Researcher: The target is a nuclear transport factor 2 family protein from Echinicola.

Target sequence: MTEKGKFLKSFNEAFANGDIKTVLDAMTDDVEWVIVGDKTILGKAAVQSELQQMMPKAPLKISLAQIITHGKEAAVSGKIKMKDESLYAFCDTYEFSGFKNPKIKKMVSFVIKVDQTA

Starting minibinder: MLEEIRARARRLLDIVRSGDYDNEELAQEFRELARLAEEYFKRVPAKNFSEHMIHNNVLALIEAIIDDLEKGGAPSEKIREDMEQLYDVILNLE

Predicted complex (target, then binder):
Amino acid sequence: MTEKGKFLKSFNEAFANGDIKTVLDAMTDDVEWVIVGDKTILGKAAVQSELQQMMPKAPLKISLAQIITHGKEAAVSGKIKMKDESLYAFCDTYEFSGFKNPKIKKMVSFVIKVDQTA
Amino acid sequence: MLEEIRARARRLLDIVRSGDYDNEELAQEFRELARLAEEYFKRVPAKNFSEHMIHNNVLALIEAIIDDLEKGGAPSEKIREDMEQLYDVILNLE
């Protein structure tokens, strides 16, 4: 696994654990977070505000499927299980600030509910 | 229904800020708030992942406050901080 791959694994695990500080520390000050079909969040301060609304105190269950890195770009896919047993599949793409001490400059999240309804 | 949830949350915020309450009585008020929130979330399901996370956070904060009130070991400052956060999240519900 590449260094960027290890970074993204830790980043997604921090998100699932509600570790807002680690998530924010992984981003540039001018980060752009696009949640496709939902909203676009610009800047680390706005990301912090969003995470404070969204992130539960109790950990979520996350499983990572693929981590793909190439140059300054990456993609991570996986699933998140909610406390109520709902399951979301995701594929996030990333753009890093550079090659040395990379931080996430842009993140695009594709998140789809995949639980069957009865 | 959201107006009732917000009104109850406001009253509970004021009570928590006062520091003058019976723990068991207050915990029951928070249980009632949780029941209303759960009913609202069933009637107005989350449209996306972000909303679903927010709905779960509301319920998790209420549960944390109830636990602290019933166990009696938590400082009142922790209960107040959690209630301030809960109220802020409830105000932003749609």

Modeller: All structures and binding outcomes here are computed, not measured.

Researcher: The first round mutates the binder with Phe49→Ile + Glu63→Leu + Gln85→Ala. Phe49 rests against target Phe15, Ile80, Tyr88 and Val111, while the others make little or no contact. How does binding change?

Modeller: Predicted binding strength decreases. Ile49 reaches target Met82 but loses Phe15 and Ile80, so it may be too small for this hydrophobic pocket.

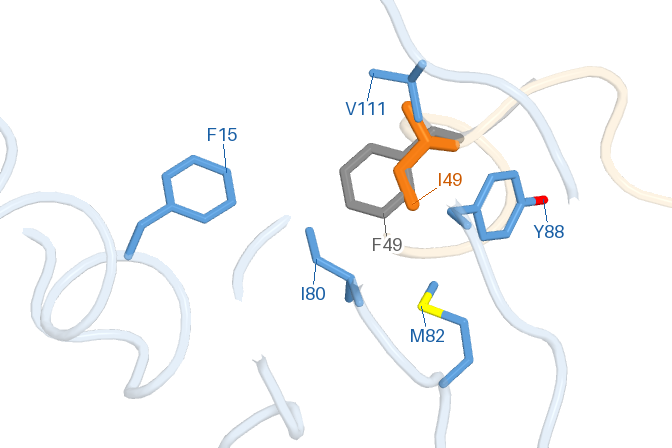
Phe49→Ile (old side chain gray, new orange) beside target Phe15, Ile80 and Tyr88 (blue). In every panel, a dashed line is a polar contact in that particular model; a bond that most other predictions lack is treated as absent in the text.

Researcher: Before I order Ile54→Lys + Asn57→Ala + Asp88→Ser, does it hurt binding? Ile54 touches target Gln53 and Met54, and the others hydrogen-bond to Gln53.

Modeller: No, it is predicted to be essentially neutral, so the start remains the current lead. Ala57 gives up its bond, but Ser88 keeps one and binder Asn92 adds another, perhaps compensating.

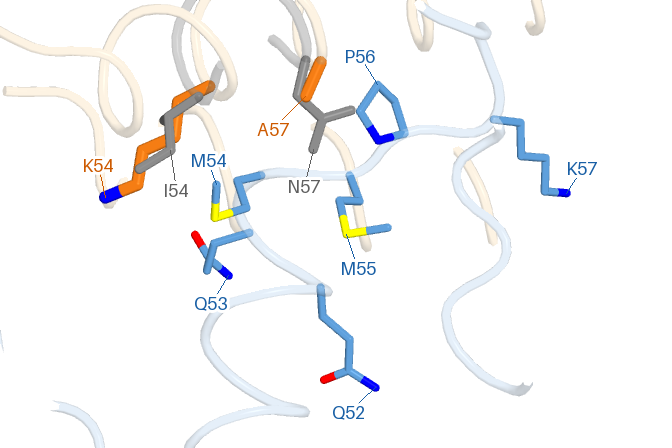
Asn57→Ala and Ile54→Lys beside target Gln53, Met54 and Pro56.

Researcher: Is binding enhanced by Ser50→Asp + Asn57→Thr + Leu61→Asn? Ser50 hydrogen-bonds to target Asp38, Asn57 bonds to the target backbone, and Leu61 touches target Lys57.

Modeller: No, it is diminished in the prediction. Thr57 and Asn61 find backbone bonds, and Asp50 pairs with target Lys39, but repulsion from target Asp38 and Glu50 may outweigh that.

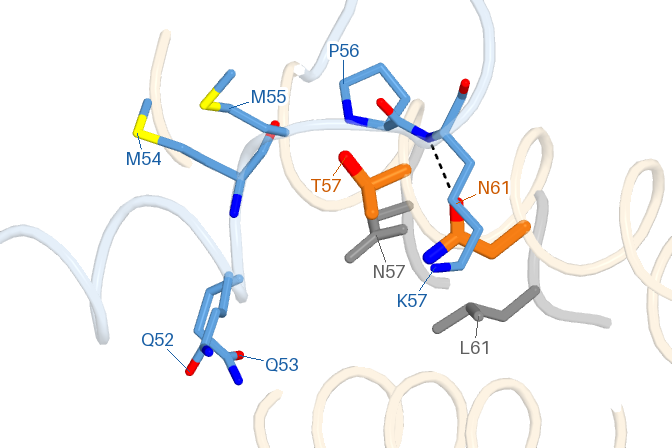
Asn57→Thr and Leu61→Asn along target Gln52 through Lys57.

Researcher: What is the impact of Ser50→Asp + Met53→Phe + Val89→Gln? Ser50 bonds to target Asp38, Met53 nestles among target Phe15, Met54, Pro56, Leu60 and Met82, and Val89 grazes target Gln53.

Modeller: Predicted binding falls sharply, and no reliable bound arrangement emerges. A rigid ring may not fit where flexible methionine does, though the other mutations could contribute.

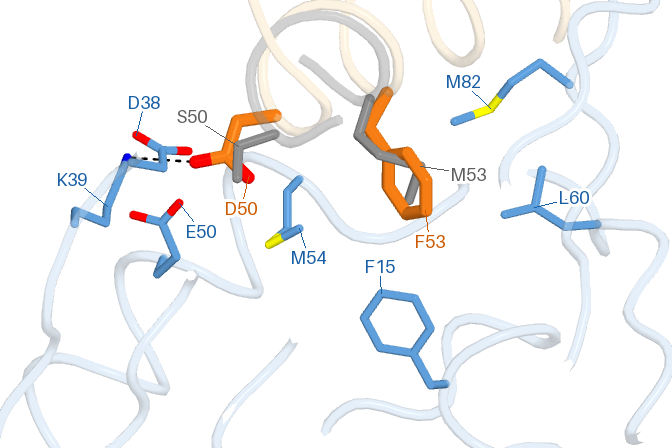
Met53→Phe and Ser50→Asp with target Phe15, Asp38 and Met54.

Researcher: Would Phe49→His + Glu63→Leu + Asp88→Asn hurt? Phe49 occupies the hydrophobic pocket, Glu63 has no steady partner, and Asp88 bonds to target Gln53.

Modeller: Yes, predicted binding suffers badly, and the binder cannot be placed with confidence. Burying polar histidine among hydrophobic side chains is a plausible cause.

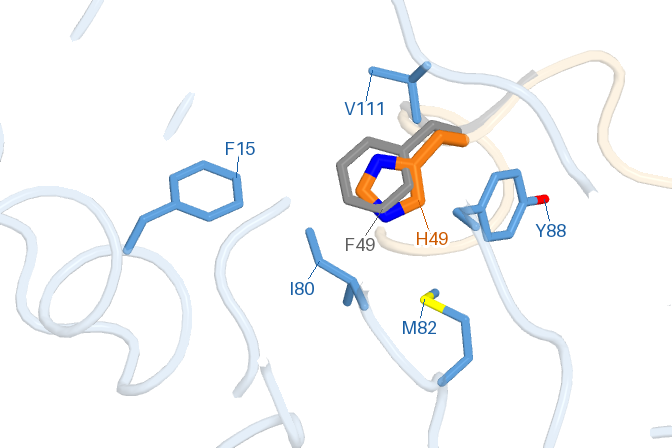
Phe49→His with target Phe15, Tyr88 and Val111.

Researcher: Does Asn48→Lys + Phe49→Trp + Ile54→Arg enhance binding? Loop residue Asn48 skims target Asp38 and Tyr88, Phe49 sits in the pocket, and Ile54 touches target Gln53 and Met54.

Modeller: Yes, predicted binding is enhanced, making this the current lead. Trp49 trades target Ile80 for Trp33, Ile35 and Met54. Lys48 lies against target Asp38, and Arg54 forms a salt bridge with target Glu50, despite nearby Lys39. A fuller pocket and complementary charges may both help.

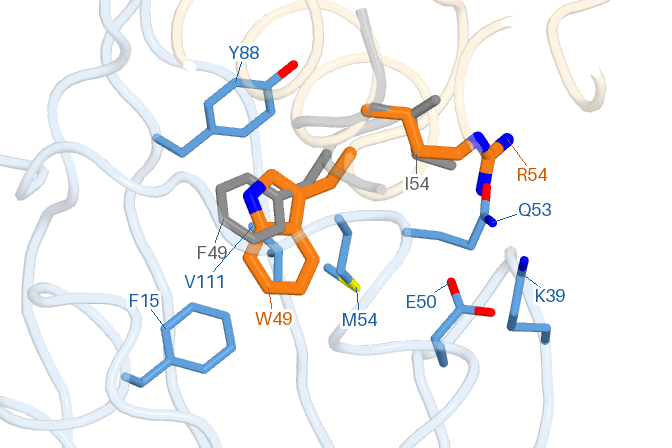
Phe49→Trp and Ile54→Arg with target Phe15, Glu50 and Met54.

Researcher: What does Lys48→Tyr + Asn57→Arg + Asp88→Glu do? Lys48 touches target Asp38, Asn57 now bonds to the backbone of target Gln52, Gln53 and Met55, and Asp88 bonds to Gln53.

Modeller: Computed binding strength decreases. Tyr48 bonds to the backbone of target Gly37, but Arg57 and Glu88 both lose their bonds to Gln53. Removing the positive charge beside target Asp38 may also cost something.

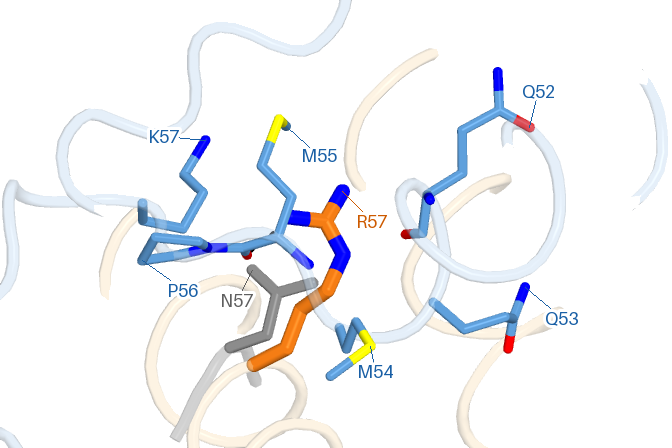
Asn57→Arg beside target Gln52, Gln53 and Met55.

Researcher: Is there harm in ordering Ser50→Thr + Asn57→Lys + Ala60→Ser? Ser50 bonds to target Asp38, Asn57 holds that backbone stretch, and Ala60 only brushes the target around Lys57.

Modeller: No, it is predicted to help and becomes the current lead. Thr50 keeps a bond to Asp38 and reaches target Ile35, plausibly through its extra methyl. Binder Lys57 bonds to the backbone of target Gln52 and Met55, Ser60 meets target Lys57, and binder Lys48 gains a salt bridge with Asp38. The credit can't be divided.

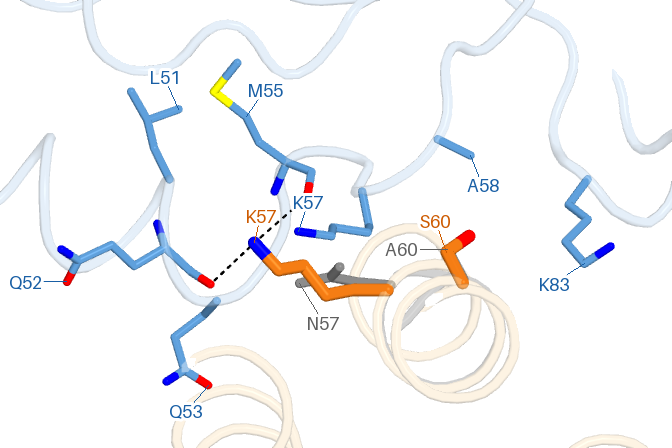
Asn57→Lys and Ala60→Ser near target Gln52, Met55 and Lys57.

Researcher: Does Lys48→Glu + Thr50→Ile + Lys57→Gln improve binding? Lys48 and Thr50 both engage target Asp38, and binder Lys57 bonds to target Gln52 and Met55.

Modeller: No, predicted binding is greatly diminished. Glu48 puts a like charge beside Asp38, Ile50 has no hydroxyl to offer it, and Gln57 loses the Gln52 bond. Leaving that acid without its partners is probably costly.

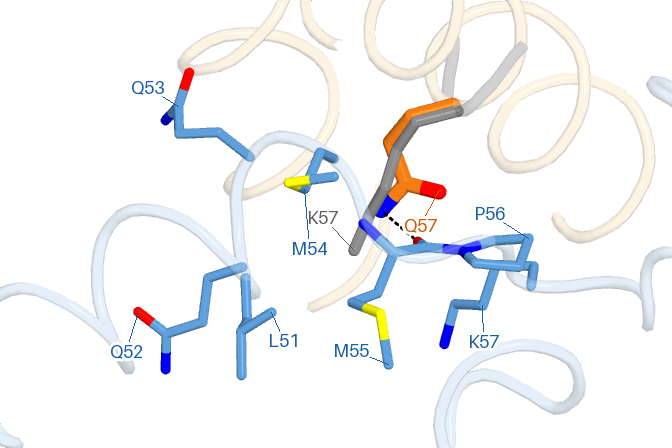
Lys57→Gln beside target Gln52 and Met55.

Researcher: What is the effect of Arg54→Lys + Asp82→Glu + Asp88→Glu? Arg54 pairs with target Glu50, Asp82 with target Lys57, and Asp88 bonds to target Gln53.

Modeller: Predicted binding strength is about the same, so the current lead stays. Glu82 preserves its salt bridge, while Glu88 loses its bond. Lys54 gives up the Glu50 pairing but also escapes target Lys39, changes that may cancel.

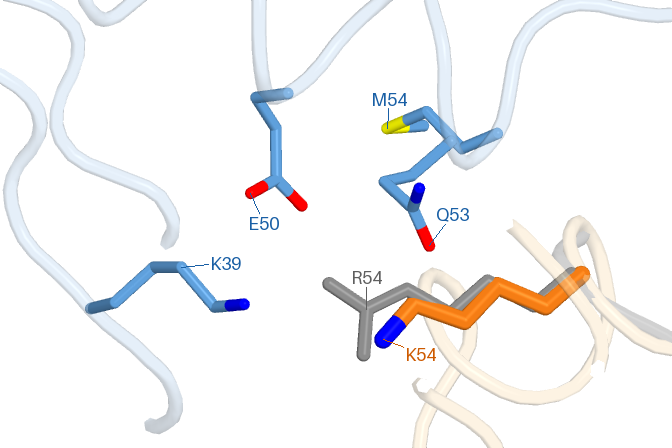
Arg54→Lys with target Lys39, Glu50 and Gln53.

Researcher: Would ordering Ser60→His + Leu61→Ala + Glu63→Arg set binding back? Ser60 and Leu61 flank target Lys57, and Glu63 now forms a salt bridge with target Lys83.

Modeller: Yes, modelled binding suffers. His60 shifts to target Ala58, while Ala61 and Arg63 lose steady contact. Both target lysines lose partners, which probably explains the decline.

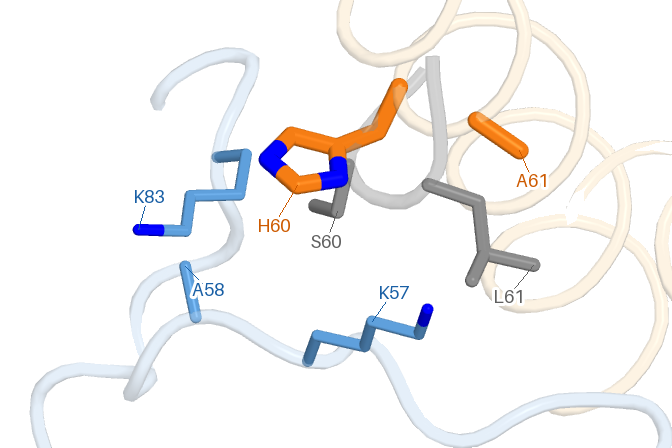
Ser60→His and Leu61→Ala near target Lys57, Ala58 and Lys83.

Researcher: Is binding enhanced by Leu59→Ile + Glu63→Asp + Ile90→Leu? Leu59 grazes target Lys83, Glu63 pairs with it, and Ile90 has no steady target contact.

Modeller: Yes, it is enhanced in the prediction, and this becomes the current lead. Ile59 settles against Lys83, Asp63 keeps the salt bridge, and Leu90 stays off the target. A snugger fit around that lysine may help, though the contacts change little.

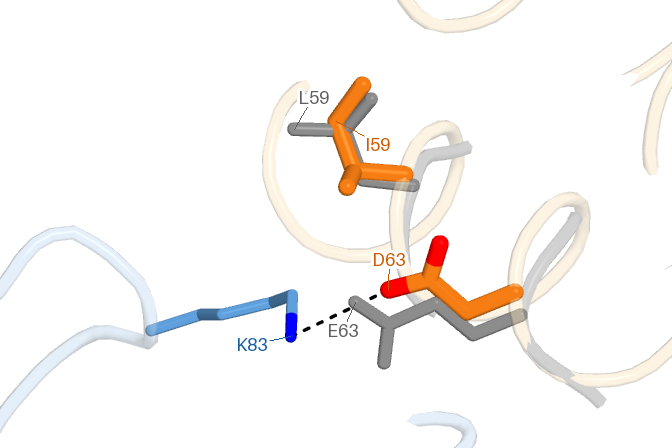
Glu63→Asp and Leu59→Ile beside target Lys83.

Researcher: How does Asn56→Met + Lys57→Trp + Asp88→Gln affect binding? Asn56 touches target Met82 and bonds to the Lys83 backbone, binder Lys57 bonds to target Gln52 and Met55, and Asp88 to target Gln53.

Modeller: Predicted strength decreases steeply. All those hydrogen bonds disappear, with Met56 leaning on target Asp84 and Trp57 on target Gln53 and Met55. Hydrophobic bulk seems a poor substitute for bonds to the backbone.

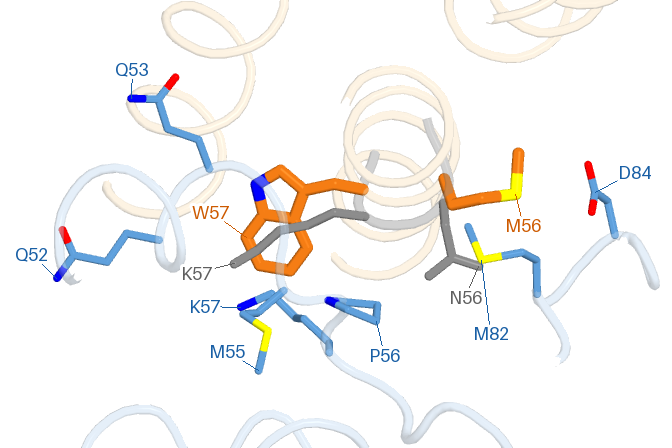
Lys57→Trp and Asn56→Met near target Gln53, Met55 and Asp84.

Researcher: Does Met53→Tyr + Leu61→Met + Val89→Thr hurt? Met53 sits among target Phe15, Met54, Leu60 and Met82, Leu61 touches target Lys57, and Val89 touches target Gln53.

Modeller: Yes, predicted binding suffers heavily. Tyr53 and Met61 keep the same neighbours and Thr89 loosens, so their contacts explain little. Binder Trp49 does lose target Phe15, hinting that a ring at 53 crowds the pocket.

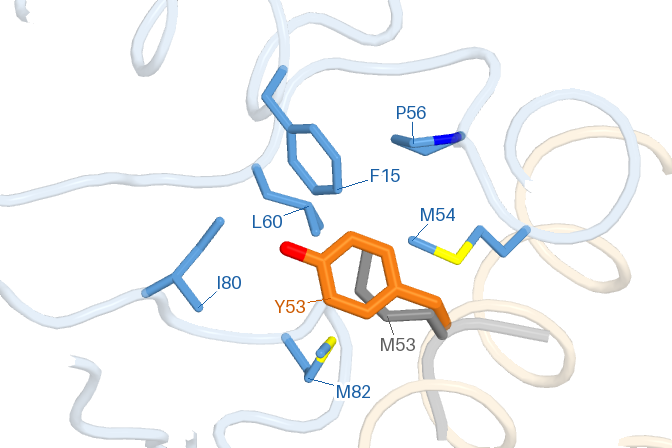
Met53→Tyr among target Phe15, Met54, Leu60 and Met82.

Researcher: Does Arg8→Glu + Gln85→Ala + Asp88→Ser strengthen binding? Only Asp88 has a steady partner, target Gln53.

Modeller: No, predicted binding is essentially unaltered, and the current lead stands. Ser88 keeps the hydrogen bond, so a charge there seems unnecessary.

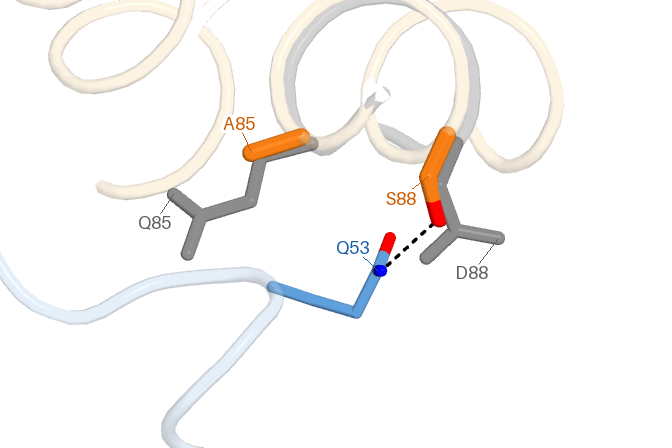
Asp88→Ser and Gln85→Ala near target Gln53.

Researcher: What is the impact of Asp67→Ser + Gly73→Asp + Leu93→Ile? None steadily touches the target.

Modeller: Computed binding strength is essentially unaffected, probably because the replacements also stay clear of the interface. These mutations are not kept.

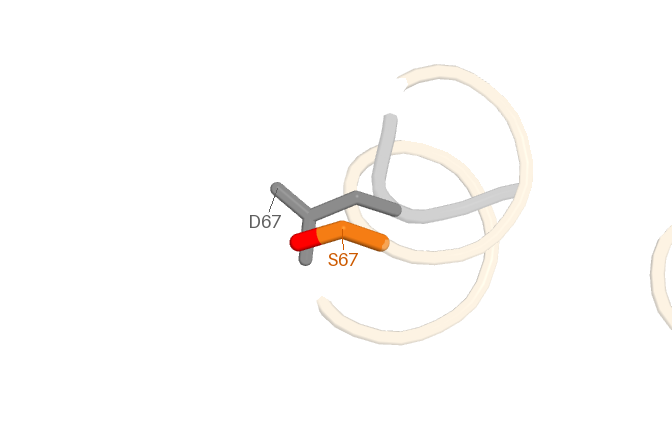
Asp67→Ser, with no target residue close enough to draw.

Researcher: Which design is best overall?

Modeller: The current lead, combining Asn48→Lys + Phe49→Trp + Ser50→Thr + Ile54→Arg + Asn57→Lys + Leu59→Ile + Ala60→Ser + Glu63→Asp + Ile90→Leu. It is predicted to bind far better than the start, with a confidently modelled interface.

Final sequence: MLEEIRARARRLLDIVRSGDYDNEELAQEFRELARLAEEYFKRVPAKKWTEHMRHNKVISLIDAIIDDLEKGGAPSEKIREDMEQLYDVLLNLE

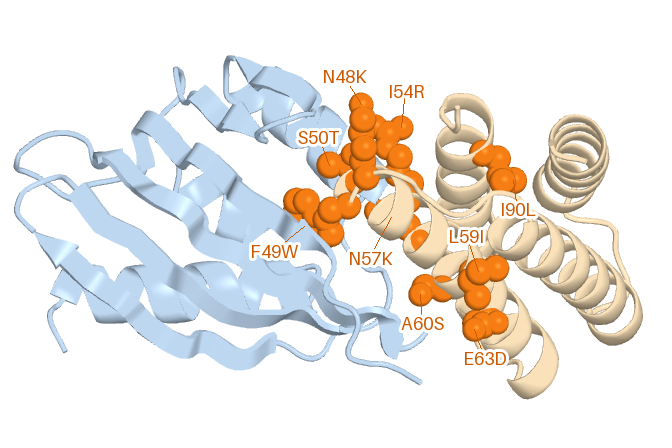
The final complex, target pale blue and binder pale orange, with changed side chains as orange spheres.

Researcher: What does this target want from a binder?

Modeller: The predictions favor a hydrophobic core on the binder's third helix, with large tryptophan at 49 and flexible methionine at 53 against target Phe15 and Met54. Beside them, unchanged His52 hydrogen-bonds to target Asp84 and Tyr88.

Around that core, they favor lysine at 48 and a small hydroxyl side chain at 50 for target Asp38, and backbone bonding from binder Asn56 and Lys57. Acids at 63 and 82 suit target Lys83 and Lys57, with Ile59, Ser60 and Leu61 nestled alongside. Positions 54 and 88 appear more forgiving.

Since mutations came in groups, each preference is an inference. Still, the predictions argue against smaller or more polar residues at 49, rings at 53, acids facing target Asp38, and hydrophobic bulk in place of backbone bonds.